The target is a YCII-related domain-containing protein from Actinomycetes.

Target sequence: MCDDDRPPEAAPGRLLARDYWLVRSTPRPGTREADIAAHASDHVAWLLGLERDDVVLMSGPLLSGPGTGPGSGVTVLRAGDEETARRIAAEDPFVRAGLRTFEVYRWRVNEGSVGVRVSLGTGGYEWR

Starting binder: GMEIKYDPKAGLLTVRMPEFGAVYEIDVNPDNELEMRKLRKIIRILKEYRRKIYDNDGLSNDEKHDLVDELLRRILETAQDPNVQ

Folding the sequences together gives this model.
Amino acid sequence: MCDDDRPPEAAPGRLLARDYWLVRSTPRPGTREADIAAHASDHVAWLLGLERDDVVLMSGPLLSGPGTGPGSGVTVLRAGDEETARRIAAEDPFVRAGLRTFEVYRWRVNEGSVGVRVSLGTGGYEWR
Amino acid sequence: GMEIKYDPKAGLLTVRMPEFGAVYEIDVNPDNELEMRKLRKIIRILKEYRRKIYDNDGLSNDEKHDLVDELLRRILETAQDPNVQ
Repeated sequence: MCDDDRPPEAAPGRLLARDYWLVRSTPRPGTREADIAAHASDHVAWLLGLERDDVVLMSGPLLSGPGTGPGSGVTVLRAGDEETARRIAAEDPFVRAGLRTFEVYRWRVNEGSVGVRVSLGTGGYEWR
Repeated sequence: GMEIKYDPKAGLLTVRMPEFGAVYEIDVNPDNELEMRKLRKIIRILKEYRRKIYDNDGLSNDEKHDLVDELLRRILETAQDPNVQ
């Protein structure tokens, strides 16, 4: 059930209202950096496969804050529903190796922008 | 809607789609033939996606966002393509 609390005439633009599935991963007790390093190649290969299939929006470690530690992170998925997001997250090599657990959130992005600056001369680009 | 602005003095194409949070700035050397071919192709791609995104009442909000993601990929691929006609 969606609850739209946005004030009516407050903003010139519309709410983006784009739903993603945010996967927050937390190390199990006892997980060490060496354990994470031992599975890092498989984990990266898993993410690259998802990226190729346009399933991953973005992914990365959480470097500080409550519940962080070896292997902690956030991965944002274009999964369509919770069951699919959970199935994808369960395939994570870190999860399969018993190194971390995950929680799945339906995350509605209402505000934000993606800015990109592109050079046709070099073919390079950067996020703005 | 999709706002497209080309400033030939600055060599800058700007694209905004506020409904989808997208802002693209595309630098072009107007004296370079390959870059101008890339620019013209990008403008064709923009017009194609403008129709797909804004002239199609059958798409969900998420499907429109997916098309905006596809549009950016098409722009970047064109910028990287050394053989643009």

All structures and binding outcomes here are computed predictions, and none comes from an experiment.

## Mutant 1: T14E

With T14E, predicted binding is essentially unchanged. Neither threonine nor glutamate at this site on the binder's second strand makes a lasting contact with the target. The starting design remains the current lead.

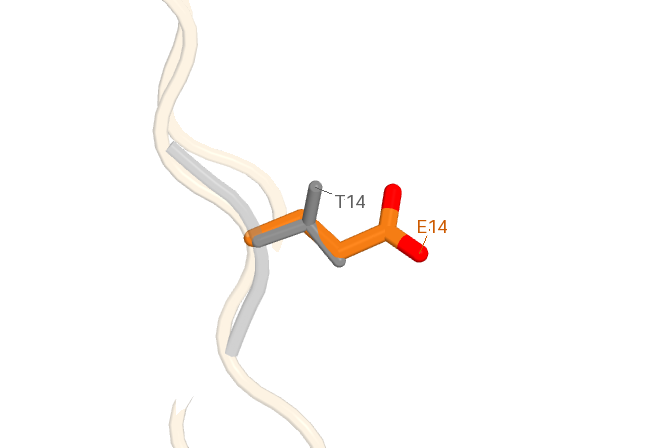
T14E, with the old side chain gray and the new one orange; target residues, blue in other close-ups, are too distant to appear. The close-ups each come from a single predicted structure, whose polar contacts are dashed; the text counts only contacts that most of the models share.

## Mutant 2: E19F

E19F makes predicted binding much weaker. The binder's loop residue Glu19 only grazes target Leu16, whereas phenylalanine rests against target Pro12, Gly13 and Arg14. Elsewhere, binder Asp66 and Asp69 lose their salt bridges to target Arg18, and Asp69 also loses target Arg78. These losses may outweigh the new packing.

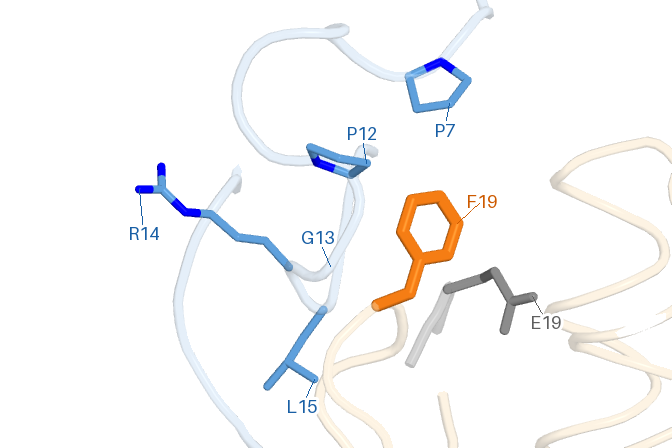
E19F beside target Pro12, Gly13 and Arg14.

## Mutant 3: P18V

Computed binding holds level with P18V. Valine, like proline, only brushes target Leu16 from the binder's loop, while binder Arg73 now lies near the like-charged target Arg78. The mutation is not kept.

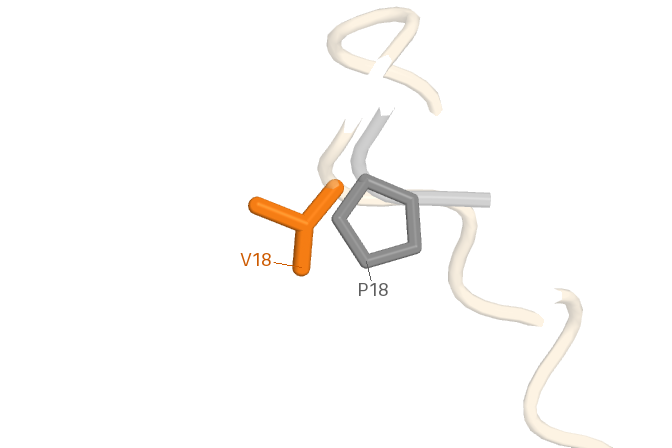
P18V, with no target residue near enough to draw.

## Mutant 4: L72R

Predicted affinity increases with L72R. On the binder's second helix, Leu72 lies against target Val116. Arginine trades that hydrophobic contact for a salt bridge to target Asp54, against which binder Arg73 now also packs. The charge pairing appears to outweigh both the nearby positive target Arg78 and the loss of binder Ile26's contact with target Val118. This mutant becomes the current lead.

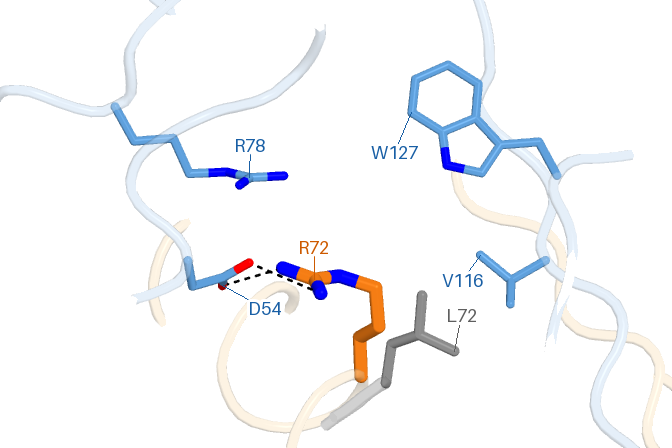
L72R among target Asp54, Arg78 and Val116.

## Mutant 5: F20V

F20V leaves predicted affinity about the same and is set aside. Both side chains only skim target Leu16, so the ring in this binder loop seems to contribute little. Binder Tyr24 gains contact with target Val116, without evident benefit.

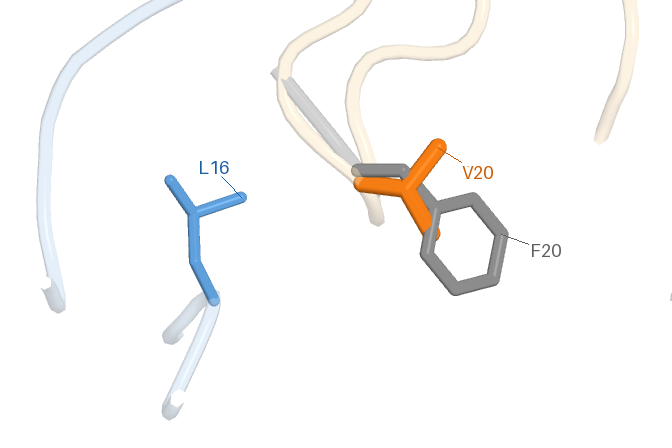
F20V near target Leu16.

## Mutant 6: E35Q and R72L

When E35Q is paired with R72L, computed binding goes down. On the binder's first helix, Gln35 keeps glutamate's contacts with target Leu120 and Gly121. Binder Leu72 regains target Val116 but gives up the salt bridge to target Asp54. That loss is the likelier cause, though this mutant cannot separate the two mutations.

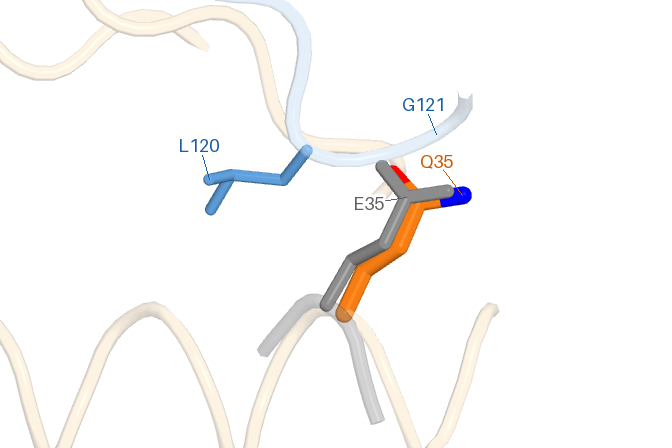
E35Q beside target Leu120 and Gly121.

## Mutant 7: E19Y

E19Y yields a comparable predicted binder, and the current lead stands. Tyrosine replaces a faint contact with target Leu16 by packing against target Gly13 and Arg14. Unlike in the phenylalanine mutant, no salt bridges are lost, which suggests that an aromatic ring here is not harmful in itself.

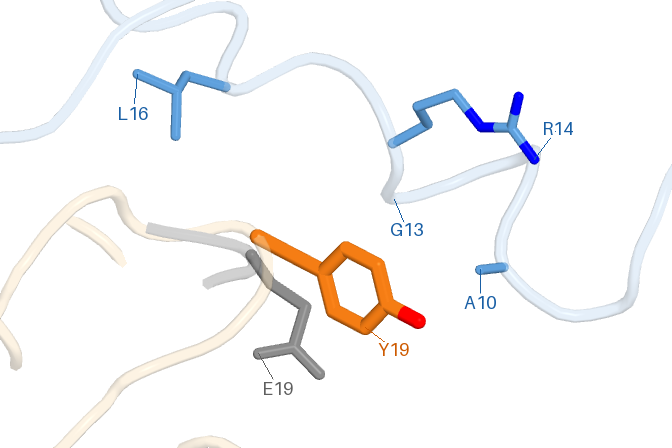
E19Y with target Gly13, Arg14 and Leu16.

## Mutant 8: G21A and N61Q

Together, G21A and N61Q give a poorer predicted binder. On the binder's third strand, Ala21 keeps glycine's backbone hydrogen bond to target Val114 and adds contacts with target Leu16 and Ser113, but binder Val23 loses its own bond to Val114. On the binder's second helix, Gln61 loses asparagine's hydrogen bonds to the backbone of target Leu16 and Ala17. Either mutation could be responsible.

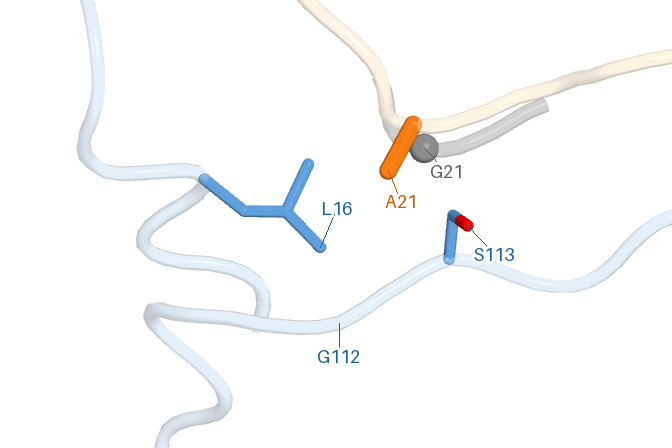
G21A near target Leu16, Gly112 and Ser113.

## Mutant 9: A79L

Predicted binding hardly moves with A79L, which is not retained. Leucine on the binder's second helix presses against target Val118, Leu120 and Gly123, which alanine scarcely reaches. However, binder Lys38 loses its hydrogen bond to target Leu120, and binder Ile42 and Leu76 lose packing on the same patch. The added bulk seems merely to exchange contacts.

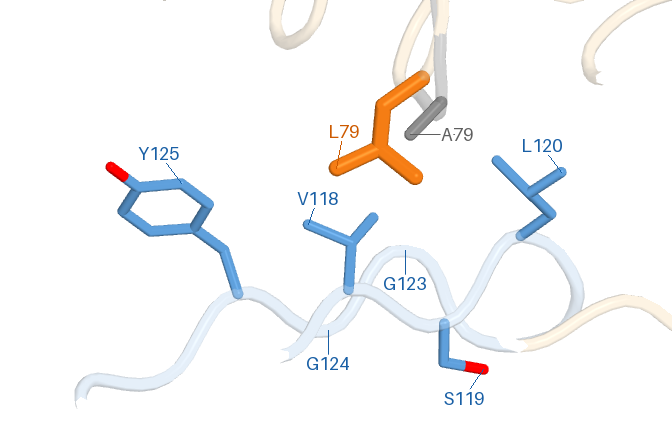
A79L facing target Val118, Leu120 and Gly123.

## Mutant 10: P18E

P18E has no clear effect on computed binding. Proline lightly touches target Arg14 and Leu16, and glutamate only grazes Arg14, forming no salt bridge despite its opposite charge. Binder Asp62 also comes near the like-charged target Asp19. The current lead keeps its proline.

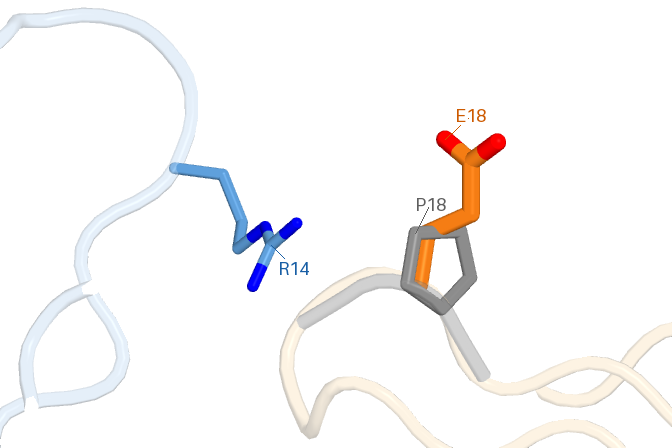
P18E near target Arg14.

## Mutant 11: G21T and A79F

Predicted affinity decreases sharply with G21T and A79F. Binder Thr21 keeps the backbone bond to target Val114 and adds contact with target Ser113, while binder Phe79 packs against target Val118 and Leu120. Binder Lys38 loses its hold on Leu120, and binder Asn61 its hydrogen bond to target Leu16. Crowding at either mutated site may shift the interface.

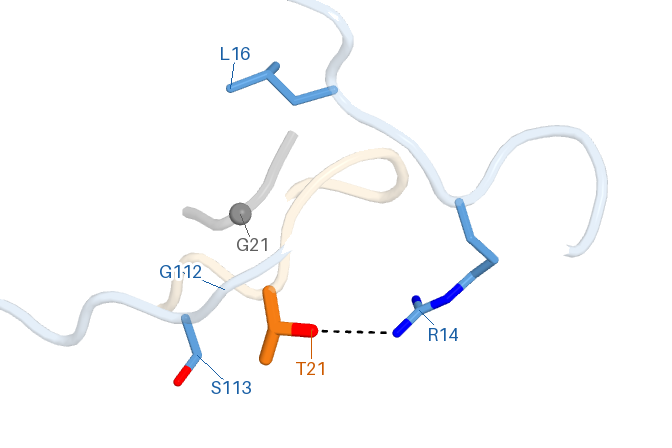
G21T beside target Leu16, Gly112 and Ser113.

## Mutant 12: H65Y

H65Y makes predicted binding stronger. On the binder's second helix, tyrosine keeps histidine's hydrogen bond to the backbone of target Leu16 and its packing against target Arg18, but no longer packs against Leu16. Binder Tyr24 and Ile26 gain contact with target Val116 and Val118, respectively, while binder Asn61 loses its bond to Leu16. The larger ring may suit arginine's flat charged group, though the contacts do not clearly explain the gain. This mutant is now the current lead.

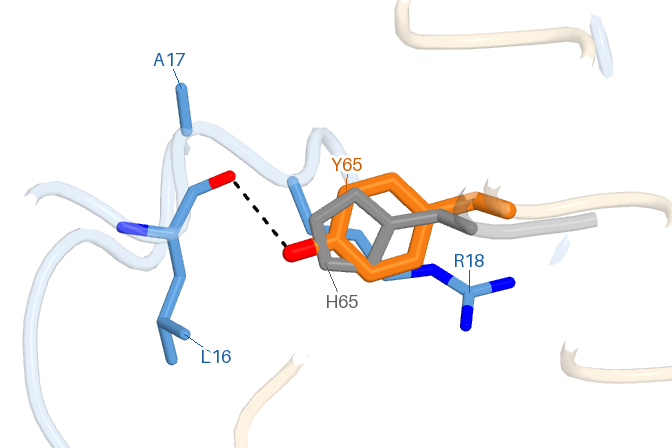
H65Y with target Leu16, Ala17 and Arg18.

## Mutant 13: E35W

Computed binding goes down with E35W. Tryptophan meets target Leu120 and Gly121 just as glutamate does. Yet binder Asp27 loses its backbone bond to Leu120, and binder Ile26 and Val28 lose packing against target Val118 and Leu120. The bulky ring may pry open this end of the paired strands.

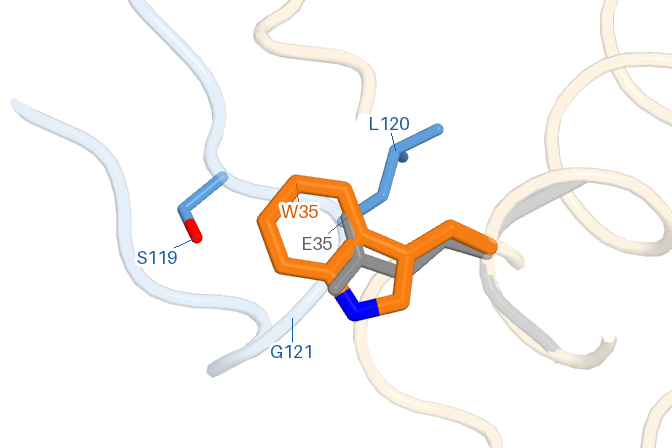
E35W beside target Ser119, Leu120 and Gly121.

## Mutant 14: R72L

On its own, R72L gives a far poorer predicted binder. Leucine recovers contact with target Val116, but the salt bridge from this position to target Asp54 disappears, as does binder Arg73's packing there. This reversal isolates the arginine's value and suggests that charge pairing matters more here than hydrophobic contact.

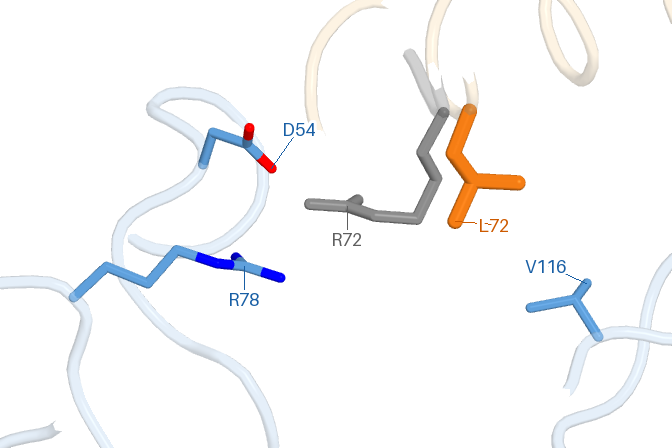
R72L among target Asp54, Arg78 and Val116.

## Mutant 15: G21Q and Q80R

With G21Q and Q80R, predicted binding is far weaker. Arg80, on the binder's second helix, preserves glutamine's contacts with target Gly123. Binder Gln21 keeps its backbone pairing and adds contacts with target Gly112 and Ser113, but binder Ile26 and Asn61 let go of target Val118 and Ala17. Every mutant replacing binder Gly21 has fared worse, hinting at limited room, although each carries a second mutation.

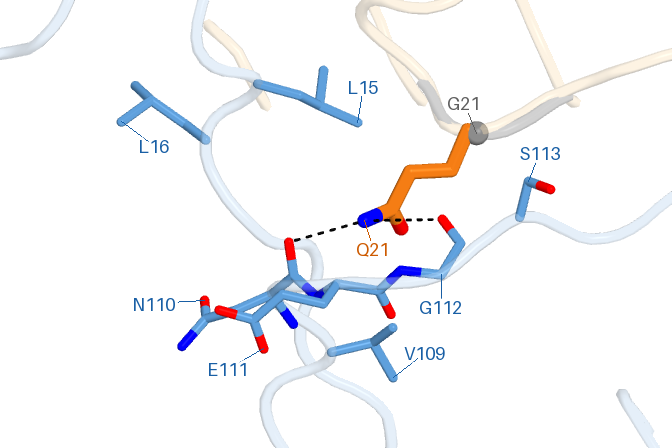
G21Q near target Leu16, Gly112 and Ser113.

## Mutant 16: E19D and V23K

Computed binding goes up with E19D and V23K. Binder Asp19 stays peripheral, just brushing target Arg14 and Leu16, while neighbouring binder Pro18 gains a backbone hydrogen bond to Arg14. On the binder's third strand, Lys23 keeps valine's backbone bonds to target Val114 and Val116 and adds packing against target Gly115, perhaps through its longer side chain. Either mutation may supply the gain, and both enter the current lead.

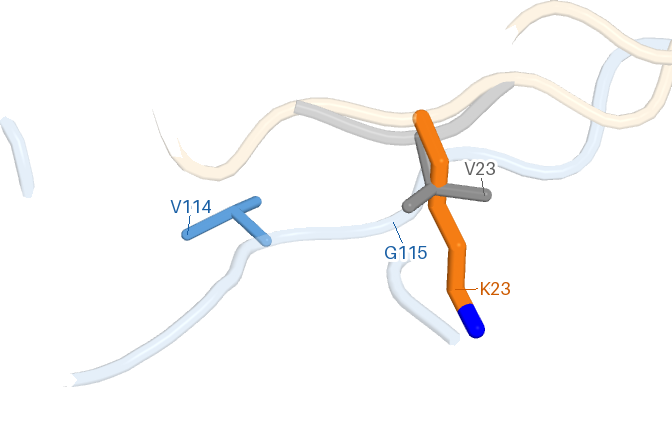
V23K beside target Val114 and Gly115.

## Mutant 17: D19E and R72K

Predicted affinity decreases with D19E and R72K. Binder Glu19 still grazes target Leu16 but no longer target Arg14. Binder Lys72 stays near the positive target Arg78 without bridging to target Asp54, and binder Arg73 loses its packing on Asp54. Arginine's reach and hydrogen-bonding geometry may matter beyond its charge, though D19E could also contribute.

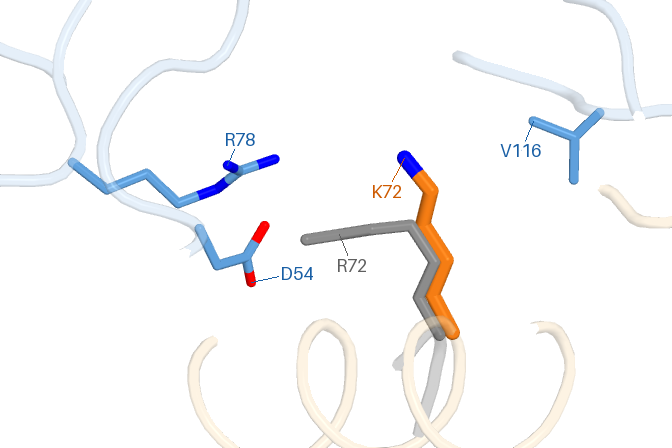
R72K among target Asp54, Arg78 and Val116.

## The final design

The best design is mutant 16, which carries E19D, V23K, H65Y and L72R. Its predicted binding is far stronger than that of the starting design, and its interface is modelled with confidence.

Final binder: GMEIKYDPKAGLLTVRMPDFGAKYEIDVNPDNELEMRKLRKIIRILKEYRRKIYDNDGLSNDEKYDLVDELRRRILETAQDPNVQ

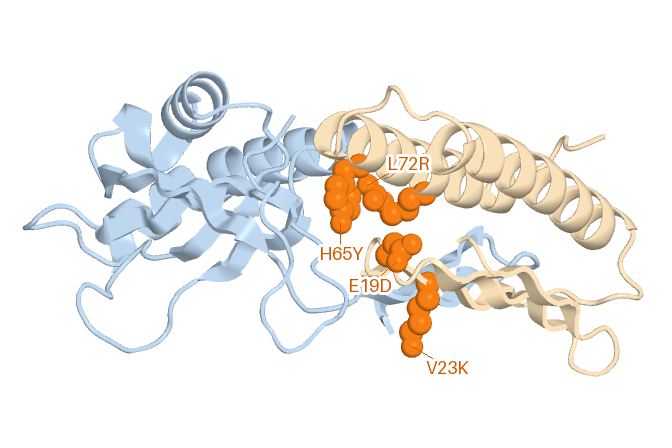
The final complex, with the target pale blue, the binder pale orange and the mutated side chains as orange spheres.

The predictions favor a binder whose third strand pairs with the target's backbone, joining binder positions 21, 23, 25 and 27 to target Val114, Val116, Val118 and Leu120. Glycine is the safest choice at 21, lysine fits at 23, and acidic side chains at 25 and 27 complement target Arg117. Binder Ile26, Val28, Glu35, Lys38 and Ile42 surround target Leu120, while binder Leu76 covers target Val118 and Tyr125.

Along the binder's second helix, the predictions favor tyrosine at 65 against target Arg18 and arginine at 72 opposite target Asp54. Supporting them, binder Asn61 bonds to the target's backbone, Asp69 pairs with target Arg18 and Arg78, and Arg73 also engages Asp54.

The results argue against leucine at binder position 72 and tryptophan at 35, and less certainly against lysine at 72 or anything larger than glycine at 21. Extra bulk at 19 or 79 brings no predicted benefit, so any new packing should be weighed against the hydrogen bonds and salt bridges it may displace.